# Side-chain replacements in a minibinder against KhpA

The target is the bacterial RNA-binding protein KhpA.

Target sequence: MAQESDVAFLEYVVKALVDAPDDVKINRTVDEMGVLLTLSISPVDMGKVIGRSGNTAKAIRTLLRVVGMKNNARVNLKINEPEGGTRPERSATKSVDEAMEDLKI

Starting binder: SARRVVRAILRFLNKYMPSLRKALMREIVAAGLGPATDVEDDNPDVDAYVDALTPRQSDRILDLIATGGDSFRDEMAAIANQ

Here is the predicted structure of the unmutated complex.
């Protein structure tokens, strides 16, 4: 298998959820304590990946940990703040603040 | 929507980690969160199962995955390692 199963899981699920799948980027880093997947997505899709009360992100994290345990790896997820996106000023600050709260792990 | 998330998860698990898909579907049925189905079926129609879910059922299934207890996570991990 050319692709790690943790990346494959995350990529598959996230691309199925978003309107801009070509903007989905996953960076995988490994240290002594485990694997970190860093997810970047279009700003318009952030709510779809986070979900109501962060439940989508939490579900993805839970299953990533299970997928990682199959490979004897502790897998953690970080969702980056989107770059280069244009936001309506109306709710940009609030939405970013909520997303950052949900992304702290 | 929650249904999209649940569909994507079940599709992936059915294709790449079928033991884990079976374990998840056992938990869904046991908790009464979705329609009854043959959870031991090796070739379930995942899309049909998901299409039969109400929005509330989809939300509760997503919450089960998101907040499942230690036993649920340990059982799922053990199956995935087979």
């Amino acid at each position: 298998m050319a692709q790690e199963s943790d990346v494959a899981f995350l990529e598959y699920v996230v691309k199925a959820l978003v309107d801009a799948p070509d903007d989905v980027k996953i960076n995988r880093t490994v240290d002594e304590m485990g694997v970190l997947l860093t997810l970047s997505i279009s700003p318009v899709d952030m709510g779809k990946v986070i979900g109501r009360s962060g439940n989508t992100a939490k579900a993805i994290r839970t299953l990533l940990r299970v997928v990682g345990m199959k490979n004897n790896a502790r897998v953690n997820l970080k969702i980056n703040e989107p770059e280069g996106g244009t936001r309506p000023e109306r709710s940009a600050t609030k939405s970013v603040d909520e997303a950052m709260e949900d992304l702290k792990i | 929507s929650a249904r999209r998330v649940v569909r994507a998860i079940l599709r992936f698990l059915n294709k790449y980690m079928p033991s884990l898909r079976k374990a998840l579907m056992r938990e869904i049925v046991a908790a009464g969160l979705g329609p009854a189905t043959d959870v031991e079926d090796d070739n379930p129609d995942v899309d049909a199962y998901v299409d039969a879910l109400t929005p509330r059922q989809s939300d509760r299934i997503l919450d089960l995955i998101a907040t499942g207890g230690d036993s649920f996570r340990d059982e799922m991990a053990a199956i995935a390692n087979q």

All structures and binding effects described here are computed predictions, not measurements.

## Trial 1: p.Ala66Leu

If p.Ala66Leu were made, binding would be expected to suffer badly. The binder's Ala66, in helix 4, rests against target Lys58 and Ala59, and the leucine variant cannot be placed reliably on the target. The likely reason is that there is room for a methyl group but little more. The starting binder remains the working design.

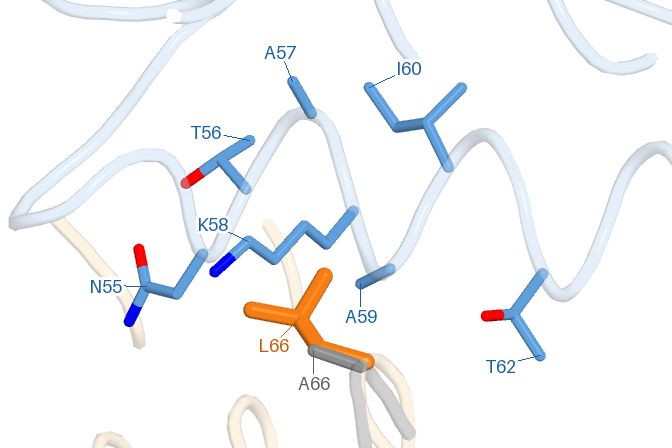
p.Ala66Leu overlaid on the earlier pose near target Lys58 and Ala59, with the old side chain gray, the new one orange and target residues blue. Only one of the repeated predictions is pictured each time, with dashes for its possible hydrogen bonds; the text follows the consensus of the predictions, so the two can differ.

## Trial 2: p.Arg73Ala

Under p.Arg73Ala, predicted affinity hardly moves. The binder's Arg73, in helix 5, leans on target Thr62 but lies near another positive charge, target Arg65. Alanine only grazes this surface. Binder Asp70 gains a salt bridge to target Arg65, while binder Asp59 loses its bridge to target Arg52. The gains and losses may cancel, and Arg73 stays.

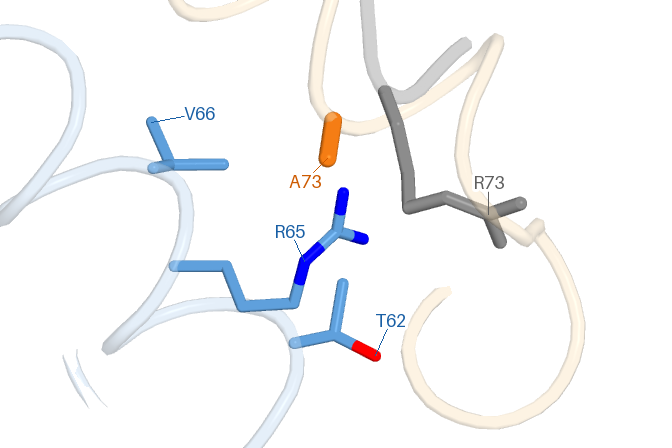
p.Arg73Ala beside target Thr62, Arg65 and Val66.

## Trial 3: p.Leu62Phe

The thing to know about p.Leu62Phe is that it weakens the modelled interaction. Leucine in binder helix 4 touches target Asn55, and phenylalanine also reaches Thr56 and Ala59. Contacts appear elsewhere too, but binder Val5 leaves target Thr56, and binder Asp59 and Asp63 lose their polar links to target Arg52 and Asn55. The ring seems to gain contact at its neighbors' expense, and it is not kept.

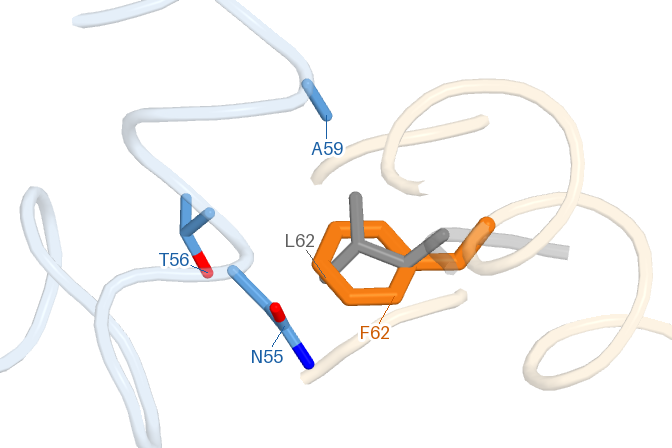
p.Leu62Phe with target Asn55, Thr56 and Ala59.

## Trial 4: p.Ala8Phe

For p.Ala8Phe, the model expects binding to fall. Alanine in binder helix 1 sits against target Val13, whereas phenylalanine lies against Tyr12 and Ala16 instead. The ring probably cannot fit where the methyl group does, so Ala8 stays.

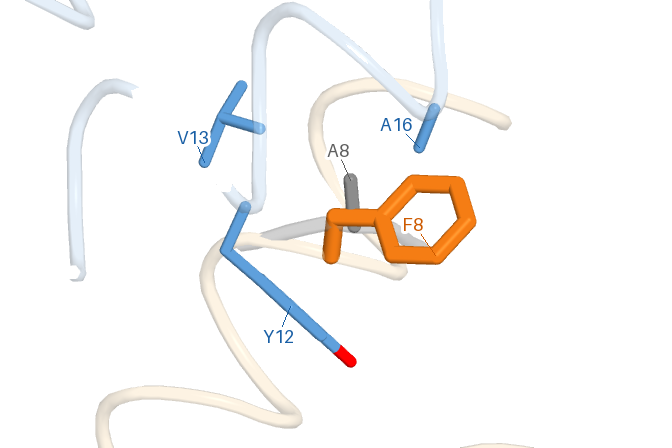
p.Ala8Phe among target Tyr12, Val13 and Ala16.

## Trial 5: p.Ile65Leu

With p.Ile65Leu, the binder is predicted to bind much as before. Either side chain in helix 4 meets target Ala59 and Leu63, and the backbone hydrogen bond to target Thr62 survives. The site appears to accept both shapes, even though binder Asp59 loses its salt bridge and binder Ala66 slips off target Ala59. The working design keeps isoleucine.

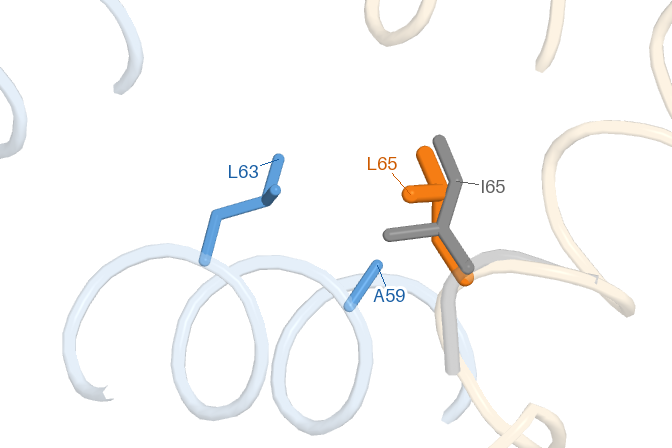
p.Ile65Leu next to target Ala59 and Leu63.

## Trial 6: p.Ile9Trp

Making p.Ile9Trp would severely compromise predicted binding. Isoleucine in binder helix 1 contacts target Leu63, and tryptophan adds target Phe9, Val13, Ala59 and Ile60. Touching more residues need not mean fitting better: the bulky indole may crowd this hydrophobic patch. The replacement is dropped.

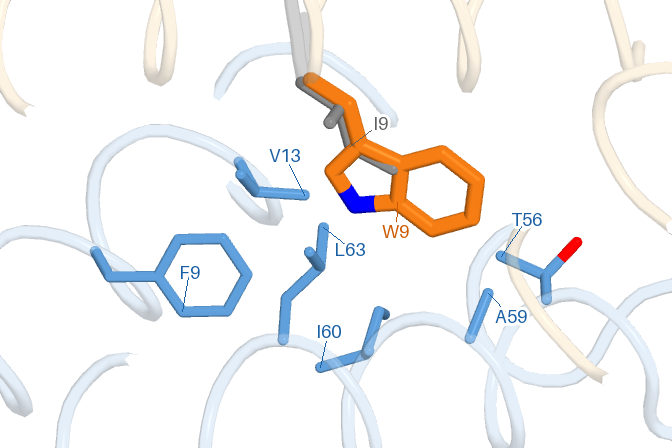
p.Ile9Trp among target Phe9, Val13, Ala59, Ile60 and Leu63.

## Trial 7: p.Ala77Val

Under p.Ala77Val, computed affinity moves upward. Alanine in binder helix 5 reaches only target Met69, while valine also meets Val66. Nearby, binder Phe72 settles against target Thr62, and binder Arg73 against target Val66 and Met69. A little extra hydrophobic bulk seems to seat the helix better, and Val77 joins the working design.

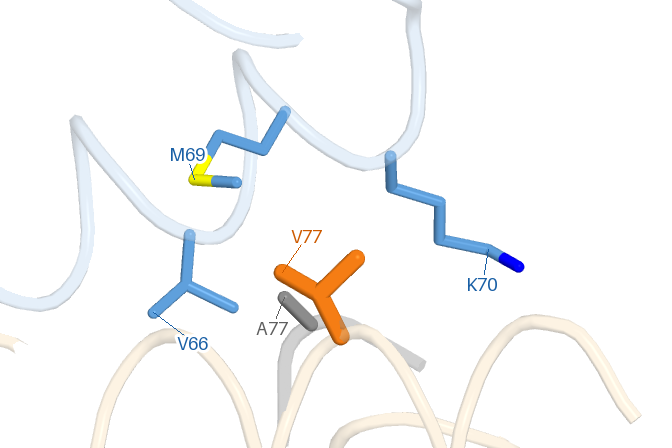
p.Ala77Val facing target Val66, Met69 and Lys70.

## Trial 8: p.Leu20Glu

The main effect of p.Leu20Glu is a weaker predicted interaction. Leucine in binder helix 2 covers target Val66, Val67 and Lys70. Glutamate trades that packing for a salt bridge to Lys70, and target Thr62 loses its hydrogen bond to binder Ile65 and its contact with binder Phe72. The ion pair apparently cannot repay the lost hydrophobic cover, so Leu20 stays.

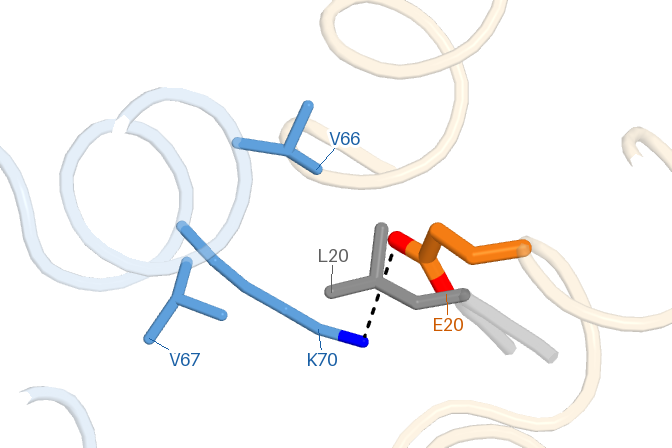
p.Leu20Glu near target Val66, Val67 and Lys70.

## Trial 9: p.Arg4Asp

For p.Arg4Asp, binding is expected to drop. Arginine in binder helix 1 hydrogen-bonds to the backbone of target Ala16 and lies along Leu17. Aspartate scarcely reaches Leu17, and the backbone hydrogen bond of binder Ile65 also goes. A short carboxylate cannot donate to a backbone carbonyl as arginine can, which plausibly explains the loss. Arg4 is retained.

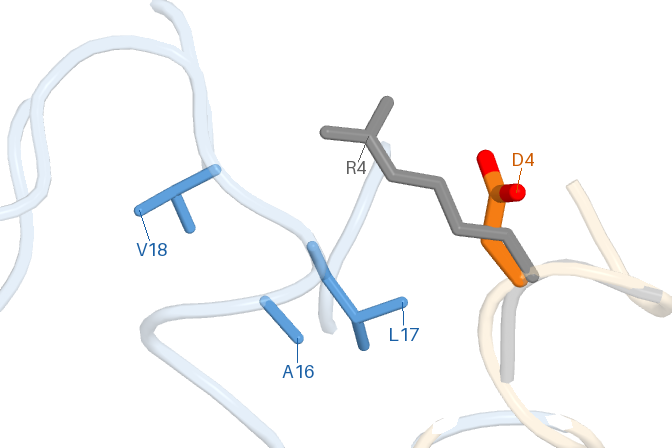
p.Arg4Asp beside target Ala16, Leu17 and Val18.

## Trial 10: p.Val5Met

Carrying p.Val5Met, the binder is predicted to bind far less readily. Valine in helix 1 fits against target Leu17 and Thr56, and methionine extends to Val13 and Ile60 as well. Meanwhile binder Arg4, Phe72 and Arg73 lose contact with target Leu17, Thr62 and Val66, respectively. The longer chain may act as a wedge, and it is not carried forward.

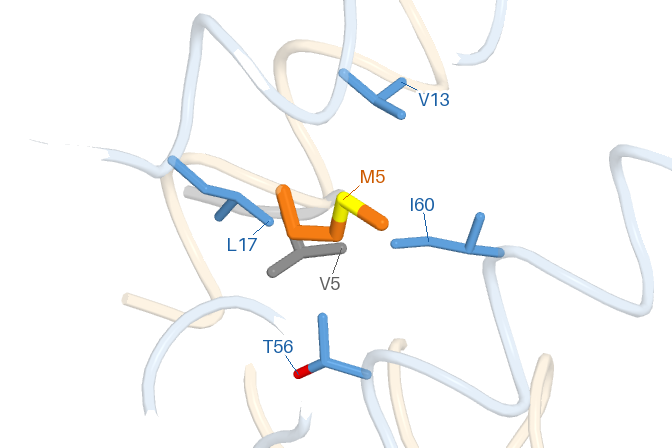
p.Val5Met with target Val13, Leu17, Thr56 and Ile60.

## Trial 11: p.Phe72Asn

If p.Phe72Asn were made, modelled binding would be compromised. The ring in binder helix 5 rests on target Thr62, whereas asparagine finds no lasting partner on the target. Binder Ile65 loses its backbone hydrogen bond, and binder Arg73 and Ala80 leave target Val66 and Lys70. Phe72 probably braces this region, and it stays.

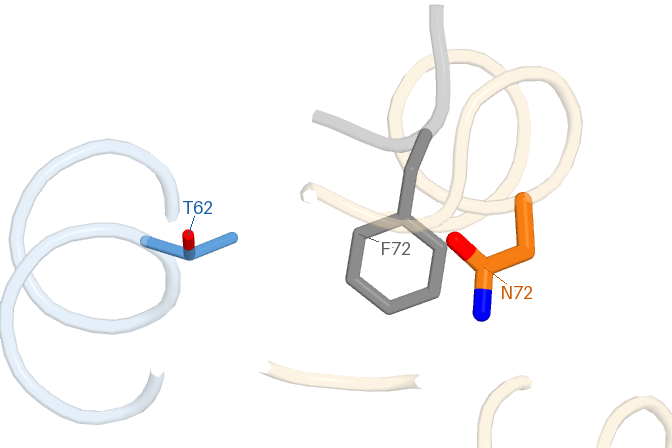
p.Phe72Asn opposite target Thr62.

## Trial 12: p.Ala8Gly

Under p.Ala8Gly, predicted affinity moves sharply downward. Glycine lacks the methyl group that meets target Val13, and only skims that surface. Binder Ile9 picks up Val13, but binder Phe72 and Arg73 lose target Thr62 and Val66. Glycine may both leave a gap and loosen helix 1. Since phenylalanine also does worse, the site seems sized for alanine, which is kept.

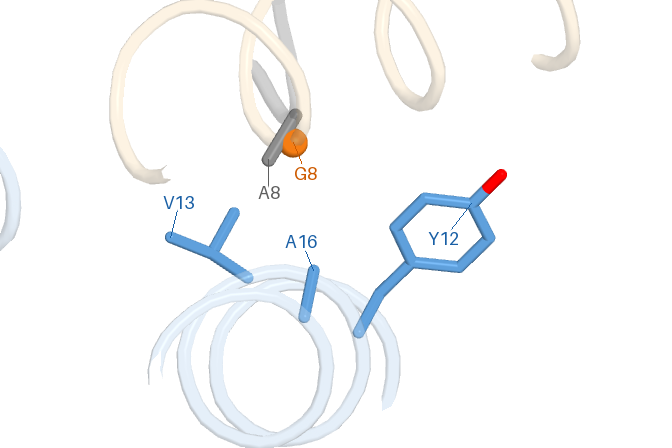
p.Ala8Gly near target Tyr12, Val13 and Ala16.

## Trial 13: p.Leu13Phe

What matters about p.Leu13Phe is that it strengthens the computed interaction. Leucine in binder helix 1 only brushes target Phe9. Phenylalanine nestles against target Phe9, Leu63 and Val67, and binder Ile9 now meets Phe9 too. Here the ring appears to fill empty hydrophobic space. Phe13 joins Val77 in the working design.

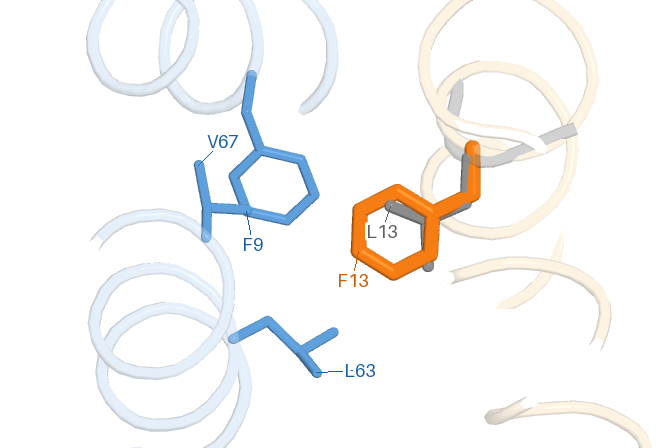
p.Leu13Phe among target Phe9, Leu63 and Val67.

## Trial 14: p.Asp74Arg

For p.Asp74Arg, the model expects binding to rise. Both side chains, in binder helix 5, make only glancing contact with target Met69, so the contacts do not explain the gain. Arg74 is carried forward.

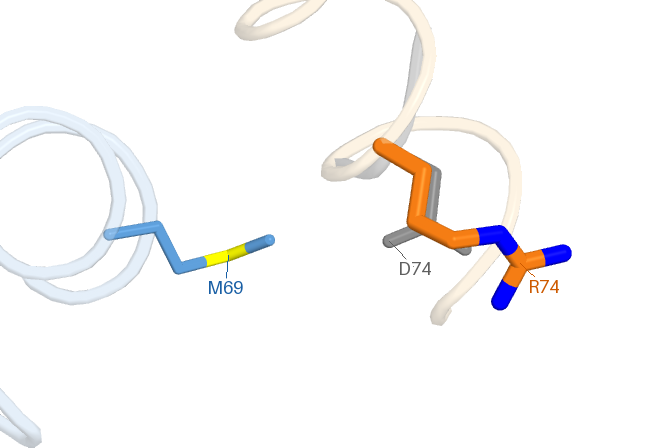
p.Asp74Arg near target Met69.

## Trial 15: p.Ile9Tyr

With p.Ile9Tyr, the binder is expected to bind much less readily. Its Ile9 sits against target Phe9 and Leu63, and the tyrosine variant yields no dependable bound arrangement. Together with the tryptophan result, this suggests that large aromatic rings do not fit here. Ile9 stays.

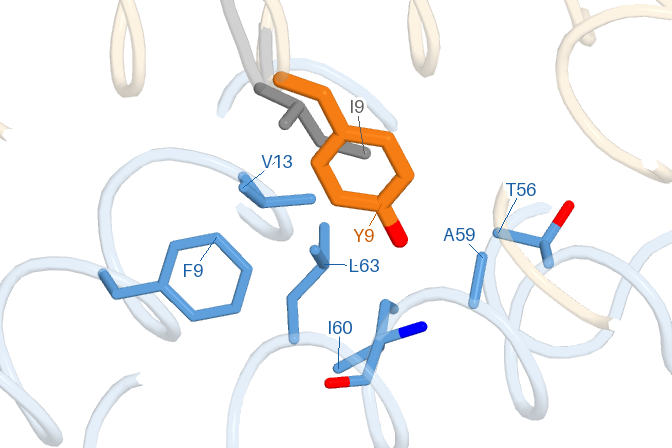
p.Ile9Tyr with target Phe9, Val13, Ile60 and Leu63.

## Trial 16: p.Arg73Ile

If p.Arg73Ile were made, predicted binding would be essentially untouched. Isoleucine keeps the binder's contacts with target Thr62, Arg65, Val66 and Met69 and removes the like-charge pairing. Binder Asp70 gains a salt bridge to target Arg65, and binder Val77 gains contact with target Val66. As with alanine, relieving the charge brings no net benefit, which suggests a tolerant position. The working design keeps Arg73.

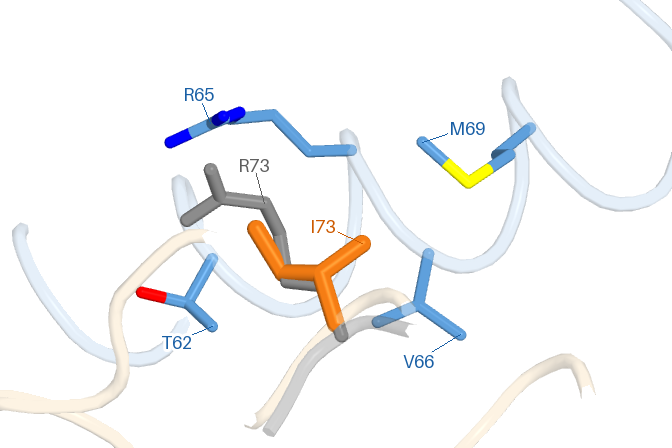
p.Arg73Ile facing target Thr62, Arg65, Val66 and Met69.

## What KhpA wants from a binder

The best design combines p.Leu13Phe, p.Asp74Arg and p.Ala77Val. It is predicted to bind far better than the start, with a confidently modelled interface.

Final binder: SARRVVRAILRFFNKYMPSLRKALMREIVAAGLGPATDVEDDNPDVDAYVDALTPRQSDRILDLIATGGDSFRREMVAIANQ

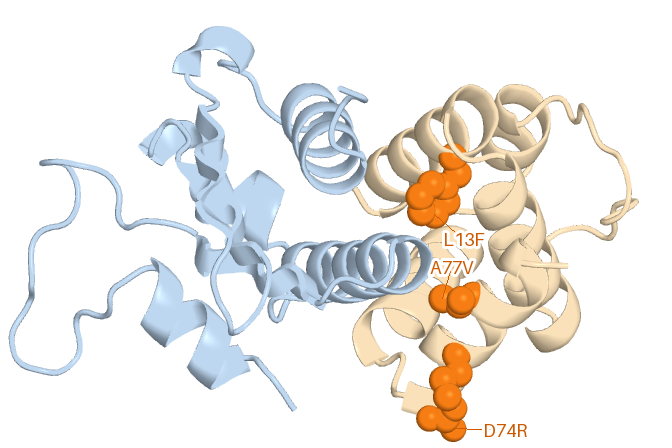
The whole final complex, with the target pale blue, the binder pale orange and side chains that differ from the start shown as orange spheres.

The predictions favor a hydrophobic face closely sized to the target's helices. On binder helix 1, that means compact Val5, small Ala8, aliphatic Ile9 and aromatic Phe13, with Arg4 reaching the target's backbone. Binder Arg11 and Phe12 also contact target Tyr12, though neither is varied here.

Elsewhere on the binder, they favor hydrophobic Leu20 and Val77 near target Val66 to Lys70, Phe72 against target Thr62, leucine over phenylalanine at 62, and alanine at 66. Position 65 accepts isoleucine or leucine, position 73 is forgiving, and arginine is preferred to aspartate at 74 for reasons that remain unclear.

The predictions argue against extra bulk at binder positions 5, 8, 9, 62 and 66, glycine at 8, acidic residues at 4 and 20, and asparagine at 72. Added size seems to pay where there is space to fill, as at 13 and 77.